Interviewer: The target is a bacterial O-acetyl-ADP-ribose deacetylase, with this sequence: MSTPLLTVEAGGAHIDLLIGDITTLDVDAIVNAANRTLLGGGGVDGAIHRAAGPELKMECETLGGCEPGDAKITSGYRLKAGHVIHAVGPIWRGARVDDTERPKEELLLASCYRVSLMLAAQNGLTSIAFPAISTGAYAFPPQRAARIACGTVVSELSAKPLGLTRVVLCCFTAQSAQCHVEALAEMGLA

The starting binder is a nanobody, numbered sequentially along its chain: QLQLVESGGGLVQAGGSMRLSCAASGSISNDVMGWHRQAPGKQRELVAAIILRVTNYDDSVKGRFTISRDNTKNTVYLQMNSLKVEDTAVYYCARIDATVPGYWHYWGQGTQVTVSS

A model of the two together, with the target as the first chain:
């Protein structure tokens, strides 16, 4: 296993930061940045479906879709990862002038990370890798998304034993990785 | 085209110290920089990385090697202390450009470090 760019610890687990192709990772589950249909798309979703092979879509067809903030687990098929967790992130629409509460998109994005970690734990998995959910075509601001990703992962690992020993934050670009480094530093972990 | 040029390698006795430098032809302030090494017959491995102000190291070099960066000189350093024979390798400077997708986009030519017992 290559040395990650950064490793921090929370709740007895390692959180590794990588830049790379999530479809190549040797972990128990990778998280897919899916859309509501679960039937594929562009970006990391397309890459995962191509690497897993057509059986992934056939299983996804049986699931009946998935709402934003939620996730569903499938086999990994031809991937090194044994499972795919299909999380549906929010589309970022921004804060309205008359909205004094935390944007709904932030709550939904946090739910994607929380539900994905819980699904991994419920299936007895010990390692999971996340892409940067919603920061592509869904336009979630990268700095905000990284704070939510890091905050949620650290909070969930620290709150109770999940059986996870390794969580990977797999960034496609150095800019995304820098946002995650900044988020972890704000939390005192980097 | 962006270029990376390593210097500072050579022969050193075990227990000694050596500092490698990597001069970049352009700005590196927003980039991930790293030192990799390749021993004869082995795969190239990441030894140290720096992203923003945060550093990380391979376990085999923790406490002995220090990566640092001078953004005003566009230069990355690797301070290597308490050198061991197994540190003998060609050392490569590498860069991940923040504006280009992918991983370790640019590489130097390498500099040989030989640690003798």

Designer: All structures and binding effects here come from computer modelling rather than measurement.

Interviewer: Take N56D, in the binder's CDR2 loop. The starting design has no reliable pose, so N56's contacts are unknown. Should this variant be considered a predicted downgrade?

Designer: Yes, a downgrade, so N56 stays. The mutation puts a negative charge in place of a neutral amide of similar size. The variant has no reliable pose either, so contacts cannot explain the drop.

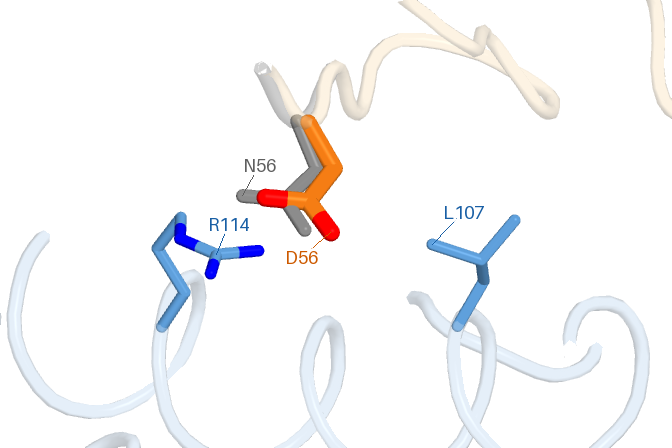
Binder mutation N56D near target L107 and R114, with the old binder laid onto the new pose, the old side chain gray, the new one orange and target residues blue. These views use one predicted model apiece and draw its polar contacts as dashes; the discussion ignores those that don't recur across predictions.

Interviewer: Describe the change in predicted affinity from I51L in the binder's CDR2 together with Y103I in its CDR3, both without known contacts.

Designer: Predicted affinity falls, and neither is kept. One mutation moves a side-chain branch and the other removes an aromatic ring. The pose remains uncertain, and their effects cannot be separated.

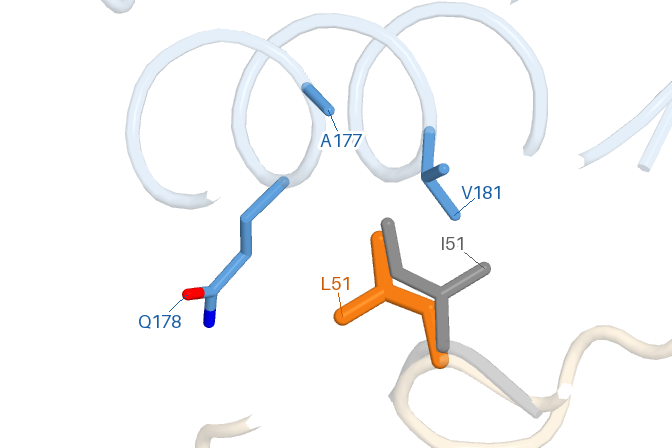
Binder mutation I51L with target A177, Q178 and V181.

Interviewer: The contacts of binder L52 and V54 are also unknown. What do L52G and V54G together do to predicted affinity?

Designer: They lower it, so the starting design stands. There is still no dependable pose to interpret. In general, glycines remove hydrophobic surface and loosen the backbone, and either effect might hurt CDR2.

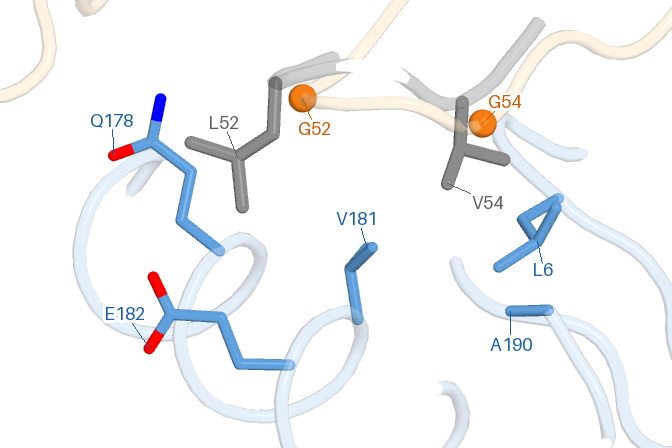
Binder mutations L52G and V54G with target L6, Q178, V181, E182 and A190.

Interviewer: What is the expected affinity change for D97L, which replaces an aspartate with unknown contacts in the binder's CDR3?

Designer: An increase, making this the best design so far. The binder now has a credible modelled pose, yet L97 only grazes target A174. So little contact hardly explains the gain. Removing a charge near the interface may help, or leucine may favor a more suitable loop shape.

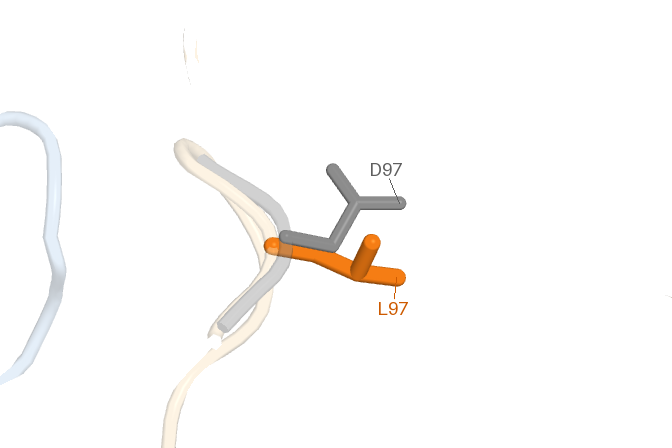
Binder mutation D97L, with no target residue close enough to draw.

Interviewer: With L97 carried forward, consider N30P in CDR1. Binder N30 hydrogen-bonds through its backbone to target Q178. Is this variant worth pursuing for binding?

Designer: Not for binding, which is predicted to be about unchanged, so N30 stays. Proline keeps the backbone bond, and binder P101 gains packing against target T173. A contact made through the backbone plausibly depends little on this side chain.

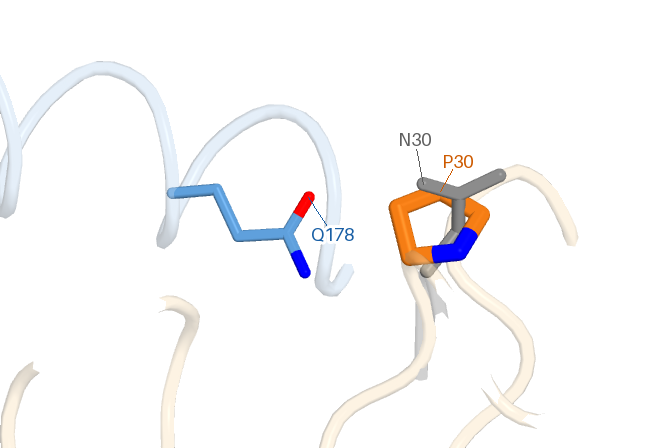
Binder mutation N30P with target Q178.

Interviewer: Binder P101, in CDR3, rests against F172 in a target loop. Would the P101L variant bind less well than the best design so far?

Designer: Yes, far less well in the prediction, and the pose becomes uncertain. P101 stays. Proline restricts the backbone and offers a compact ring to an aromatic neighbor, and leucine probably cannot fill both roles.

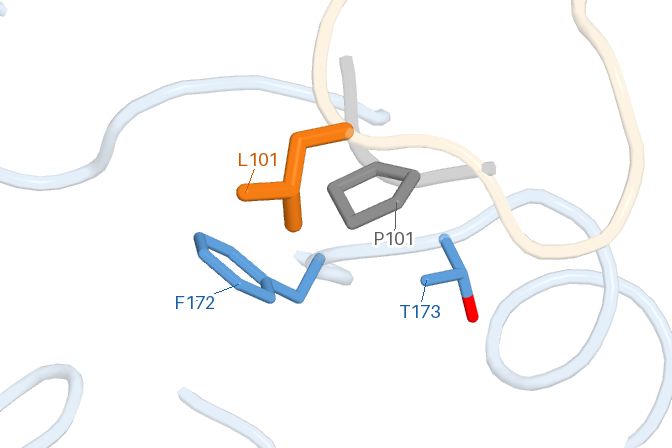
Binder mutation P101L with target F172 and T173.

Interviewer: In the binder's CDR3, I96 and Y103 both lie against I19 on a target strand. Should I96F with Y103W count as a predicted downgrade?

Designer: Yes, a large one, and both are dropped. No reliable pose remains. Enlarging two side chains around the same target residue may crowd it, though either mutation alone could be responsible.

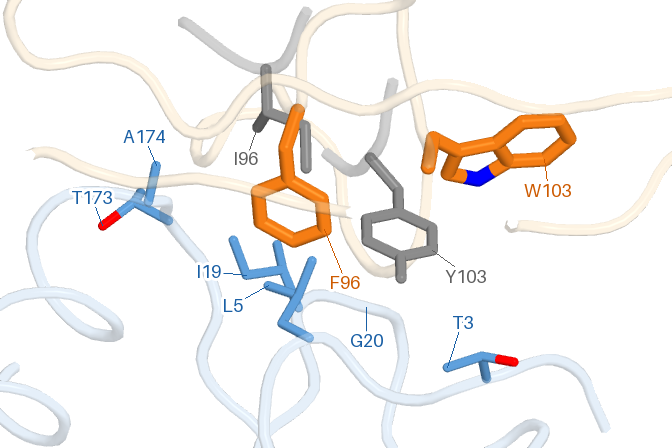
Binder mutations I96F and Y103W, laid onto the earlier design's pose, with target residues including L5, I19 and A174.

Interviewer: Binder V32, in CDR1, brushes target L5 and A174. Binder N56 hydrogen-bonds to the backbone of target P4 and packs against target L5 and L6. Describe the predicted effect of V32I with N56I.

Designer: Predicted affinity falls sharply, the binder can no longer be placed with confidence, and neither mutation is kept. Isoleucine's side chain cannot make asparagine's hydrogen bond, which is a plausible cause, but the extra bulk at binder position 32 may also contribute.

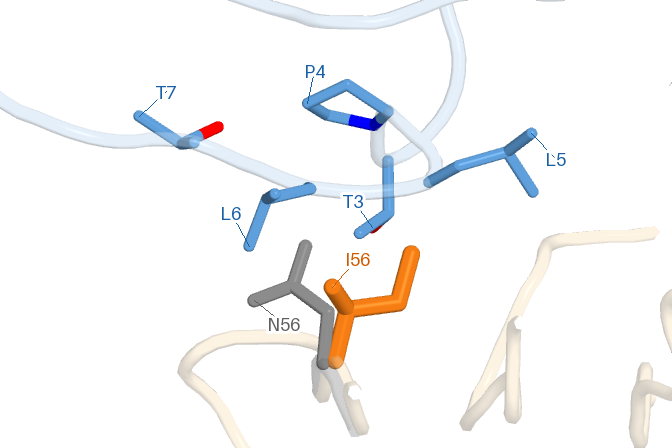
Binder mutation N56I, laid onto the earlier design's pose, with target T3 through T7.

Interviewer: Binder T99, in CDR3, makes only glancing contact with target T173 and Q175. What does T99H do to affinity?

Designer: Nothing meaningful; predicted affinity holds steady, and T99 stays. Histidine packs against target Q175 and hydrogen-bonds to it, while binder V32 settles onto target L5. However, binder A98 loses its backbone hydrogen bond with target A174, so the gains and the loss may cancel.

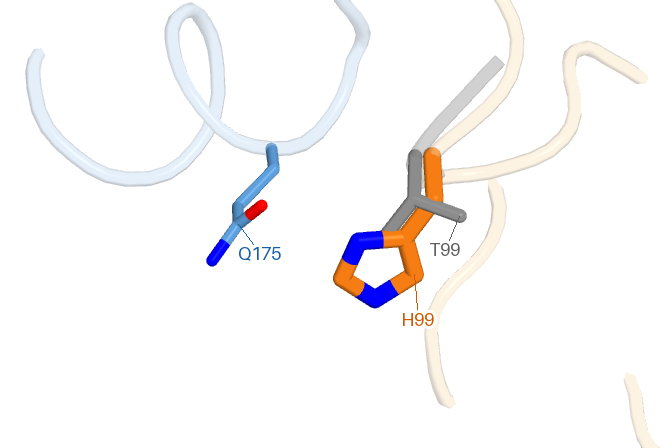
Binder mutation T99H with target Q175.

Interviewer: Binder Y57, in CDR2, just reaches target T3, and binder L97 grazes target A174. What is the expected affinity change for Y57P with L97I?

Designer: A decrease, so both are left behind. I97 still grazes target A174, while P57 has no consistent target contact. Those small differences explain little. Proline might distort the backbone beside binder N56, or isoleucine's branching might suit CDR3 less well.

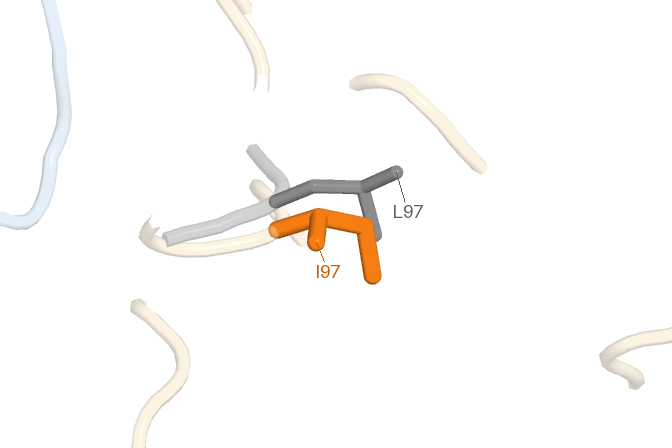
Binder mutation L97I, with no target residue near enough to show.

Interviewer: N56F changes only the binder asparagine that bonds to target P4's backbone and lies against target L5 and L6. Is it worth pursuing for binding?

Designer: No, it is predicted to bind far worse, with no trustworthy pose. N56 stays. The neighboring leucines might seem to invite a hydrophobic ring, but phenylalanine is bulky and cannot supply the hydrogen bond. Aspartate and isoleucine also lack a side-chain donor, so the variants here are consistent with a need for a small hydrogen-bond donor.

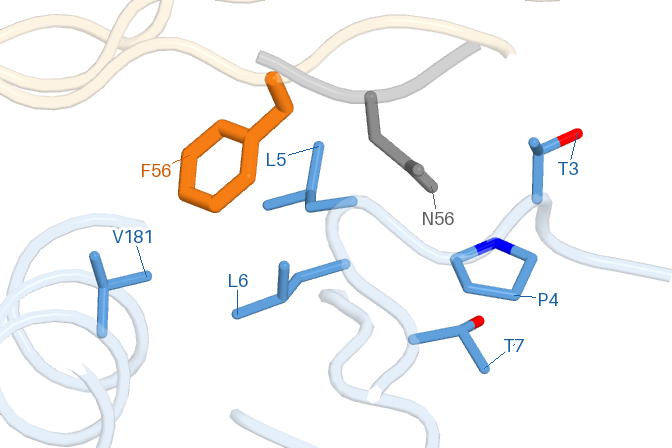
Binder mutation N56F with target T3 through T7 and V181.

Interviewer: Binder I51 sits against A177, Q178 and V181 on a target helix. Would the I51V variant bind less well than the best design so far?

Designer: Yes, it is predicted to bind less well, so I51 stays. Valine contacts target L5, Q178 and V181 but no longer A177, and binder L52 loses its packing against target V181. The shorter side chain probably fills the space less completely and shifts its neighbor.

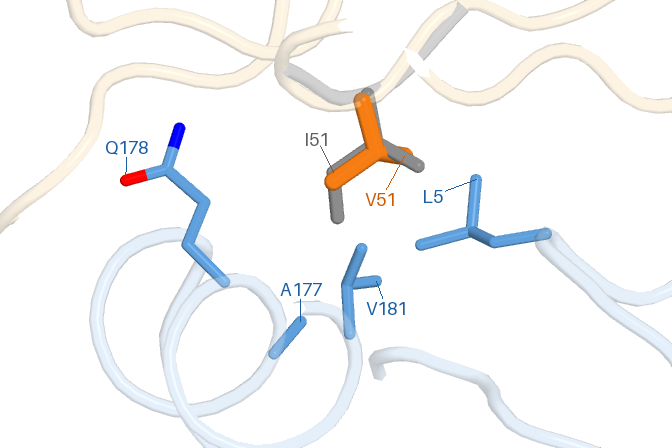
Binder mutation I51V with target L5, A177, Q178 and V181.

Interviewer: Alongside binder I51 on that helix, binder L52 covers target Q178, V181 and E182. Is I51P with L52S a predicted downgrade?

Designer: Yes, a severe one, leaving no dependable pose. Neither is kept. Proline constrains the backbone and serine is small and polar, so together they likely dismantle the hydrophobic patch facing the helix. How much each contributes is unclear.

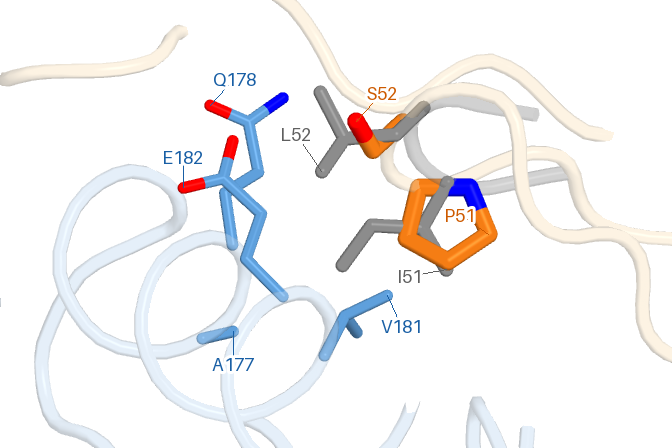
Binder mutations I51P and L52S with target A177, Q178, V181 and E182.

Interviewer: Describe the change in predicted affinity from I51L alone, replacing the binder isoleucine that meets target A177, Q178 and V181.

Designer: Predicted affinity falls steeply and the pose becomes unreliable, so I51 remains. Leucine matches isoleucine in size and is similarly hydrophobic, but it branches one carbon farther from the backbone. Valine keeps isoleucine's branch point and costs less, which suggests that shape matters here.

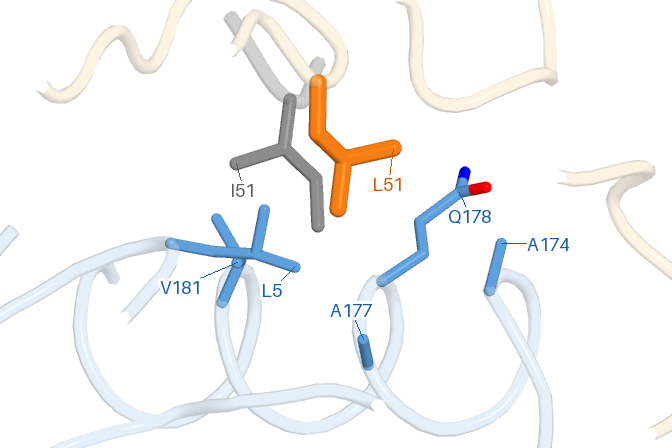
Binder mutation I51L with target L5, A174, A177, Q178 and V181.

Interviewer: Binder L97 lightly contacts target A174, and binder P101 rests on target F172. What affinity change is expected for L97Y with P101I?

Designer: A large decrease, with no reliable pose, and both are discarded. P101L suggests that losing the proline could be enough to cause this, so the variant says little about tyrosine at position 97.

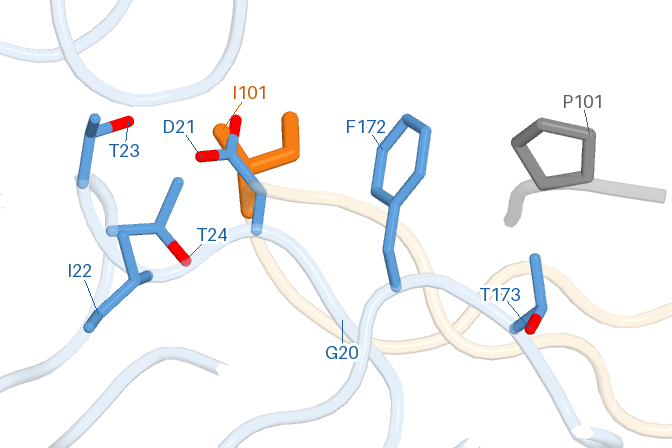
Binder mutation P101I, laid onto the earlier design's pose, with target G20 through T24, F172 and T173.

Interviewer: Binder Y103 packs against target I19. What is the expected affinity change for Y103T?

Designer: An increase, and T103 joins L97 in the best design so far. Threonine only skims target I19, so added contact does not explain the gain. A small polar residue may let CDR3 settle more comfortably. That fits the poorer variants carrying isoleucine or tryptophan here, although each of those has a second mutation.

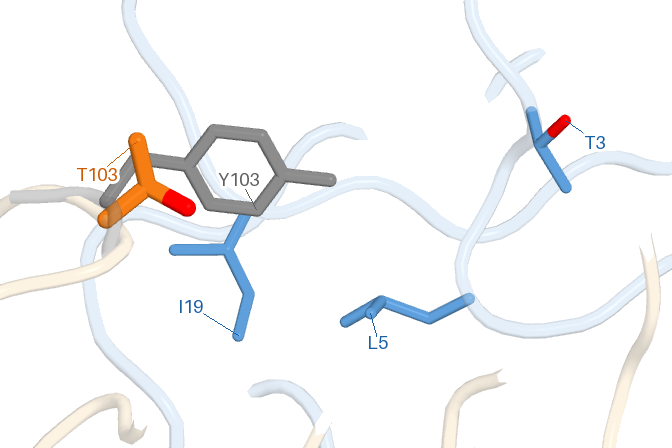
Binder mutation Y103T with target T3, L5 and I19.

Interviewer: Binder L52 lies against target Q178, V181 and E182, while binder A98, in CDR3, makes backbone-to-backbone hydrogen bonds with target A174 and Q175. Is L52M with A98Q worth pursuing for binding?

Designer: Yes, it is predicted to bind better, and both are carried forward. M52 keeps the same helix contacts. Q98 keeps both backbone bonds, packs against target Q175 and adds a hydrogen bond to target Q178. Binder I51 also gains packing against target L5. Glutamine's reach and methionine's flexibility may both help, but neither is tested alone.

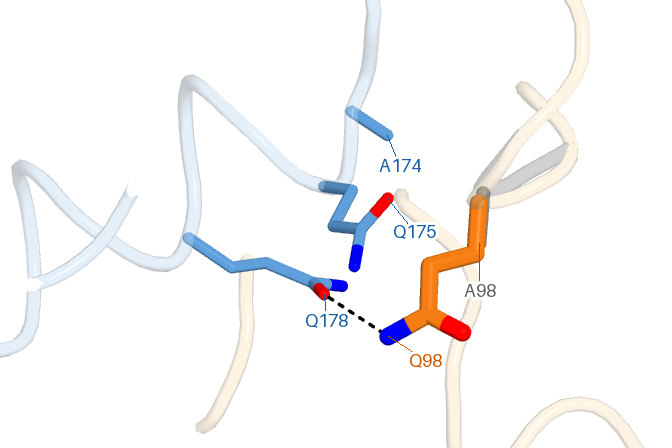
Binder mutation A98Q with target A174, Q175 and Q178.

Interviewer: Binder I51 now contacts target L5, A177, Q178 and V181. Would the I51T variant bind less well than the best design so far?

Designer: Yes, predicted binding is far weaker, with no credible pose, so I51 stays. Threonine branches at the same carbon, but it is shorter and carries a hydroxyl, which probably suits this largely hydrophobic site poorly.

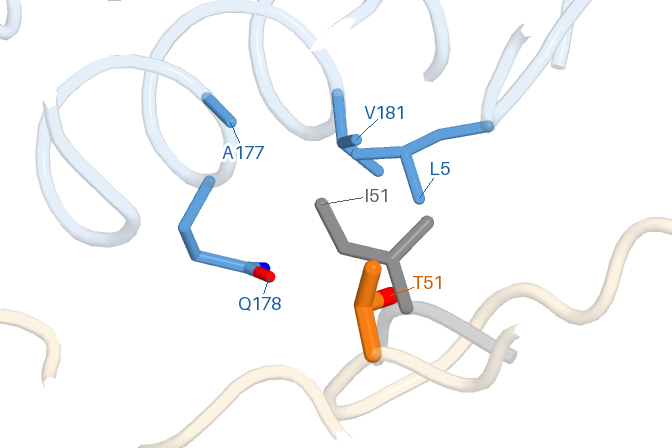
Binder mutation I51T with target L5, A177, Q178 and V181.

Interviewer: Which design comes out best overall?

Designer: The one carrying L52M, D97L, A98Q and Y103T. It is predicted to bind far better than the start, and its interface is modelled with confidence.

Its sequence is: QLQLVESGGGLVQAGGSMRLSCAASGSISNDVMGWHRQAPGKQRELVAAIIMRVTNYDDSVKGRFTISRDNTKNTVYLQMNSLKVEDTAVYYCARILQTVPGTWHYWGQGTQVTVSS

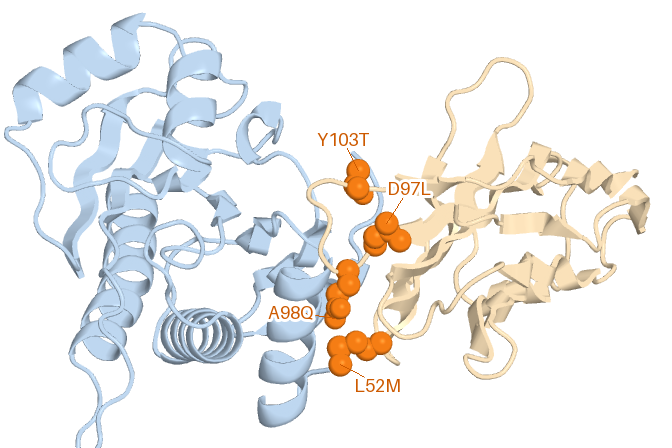
The whole final complex, with the target pale blue, the binder pale orange and side chains that differ from the start as orange spheres.

Interviewer: What does this target want from a binder?

Designer: The predictions favor hydrophobic packing from CDR2 onto the target helix around V181. Binder position 51 prefers isoleucine to every alternative tried, and position 52 accommodates leucine or methionine. Position 56 favors asparagine, which bonds to target P4's backbone while lying against target L5 and L6. Nearby, binder V54 meets target L6, and binder D58 and framework L46 contact target T3, though no variant isolates their roles.

In CDR3, they favor keeping I96 against target I19, proline at 101 against target F172, and the backbone hydrogen bonds from position 98 to target A174 and Q175 and from G102 to target F172. Glutamine at 98 also reaches target Q178, as does the backbone of binder N30. Leucine is favored over aspartate at 97, and threonine over tyrosine at 103, even though both make little contact.

The predictions argue against shortening, reshaping or adding polarity to binder I51, giving up the amide at 56, or replacing P101. They also disfavor paired glycines at 52 and 54, and enlarging 96 and 103 together.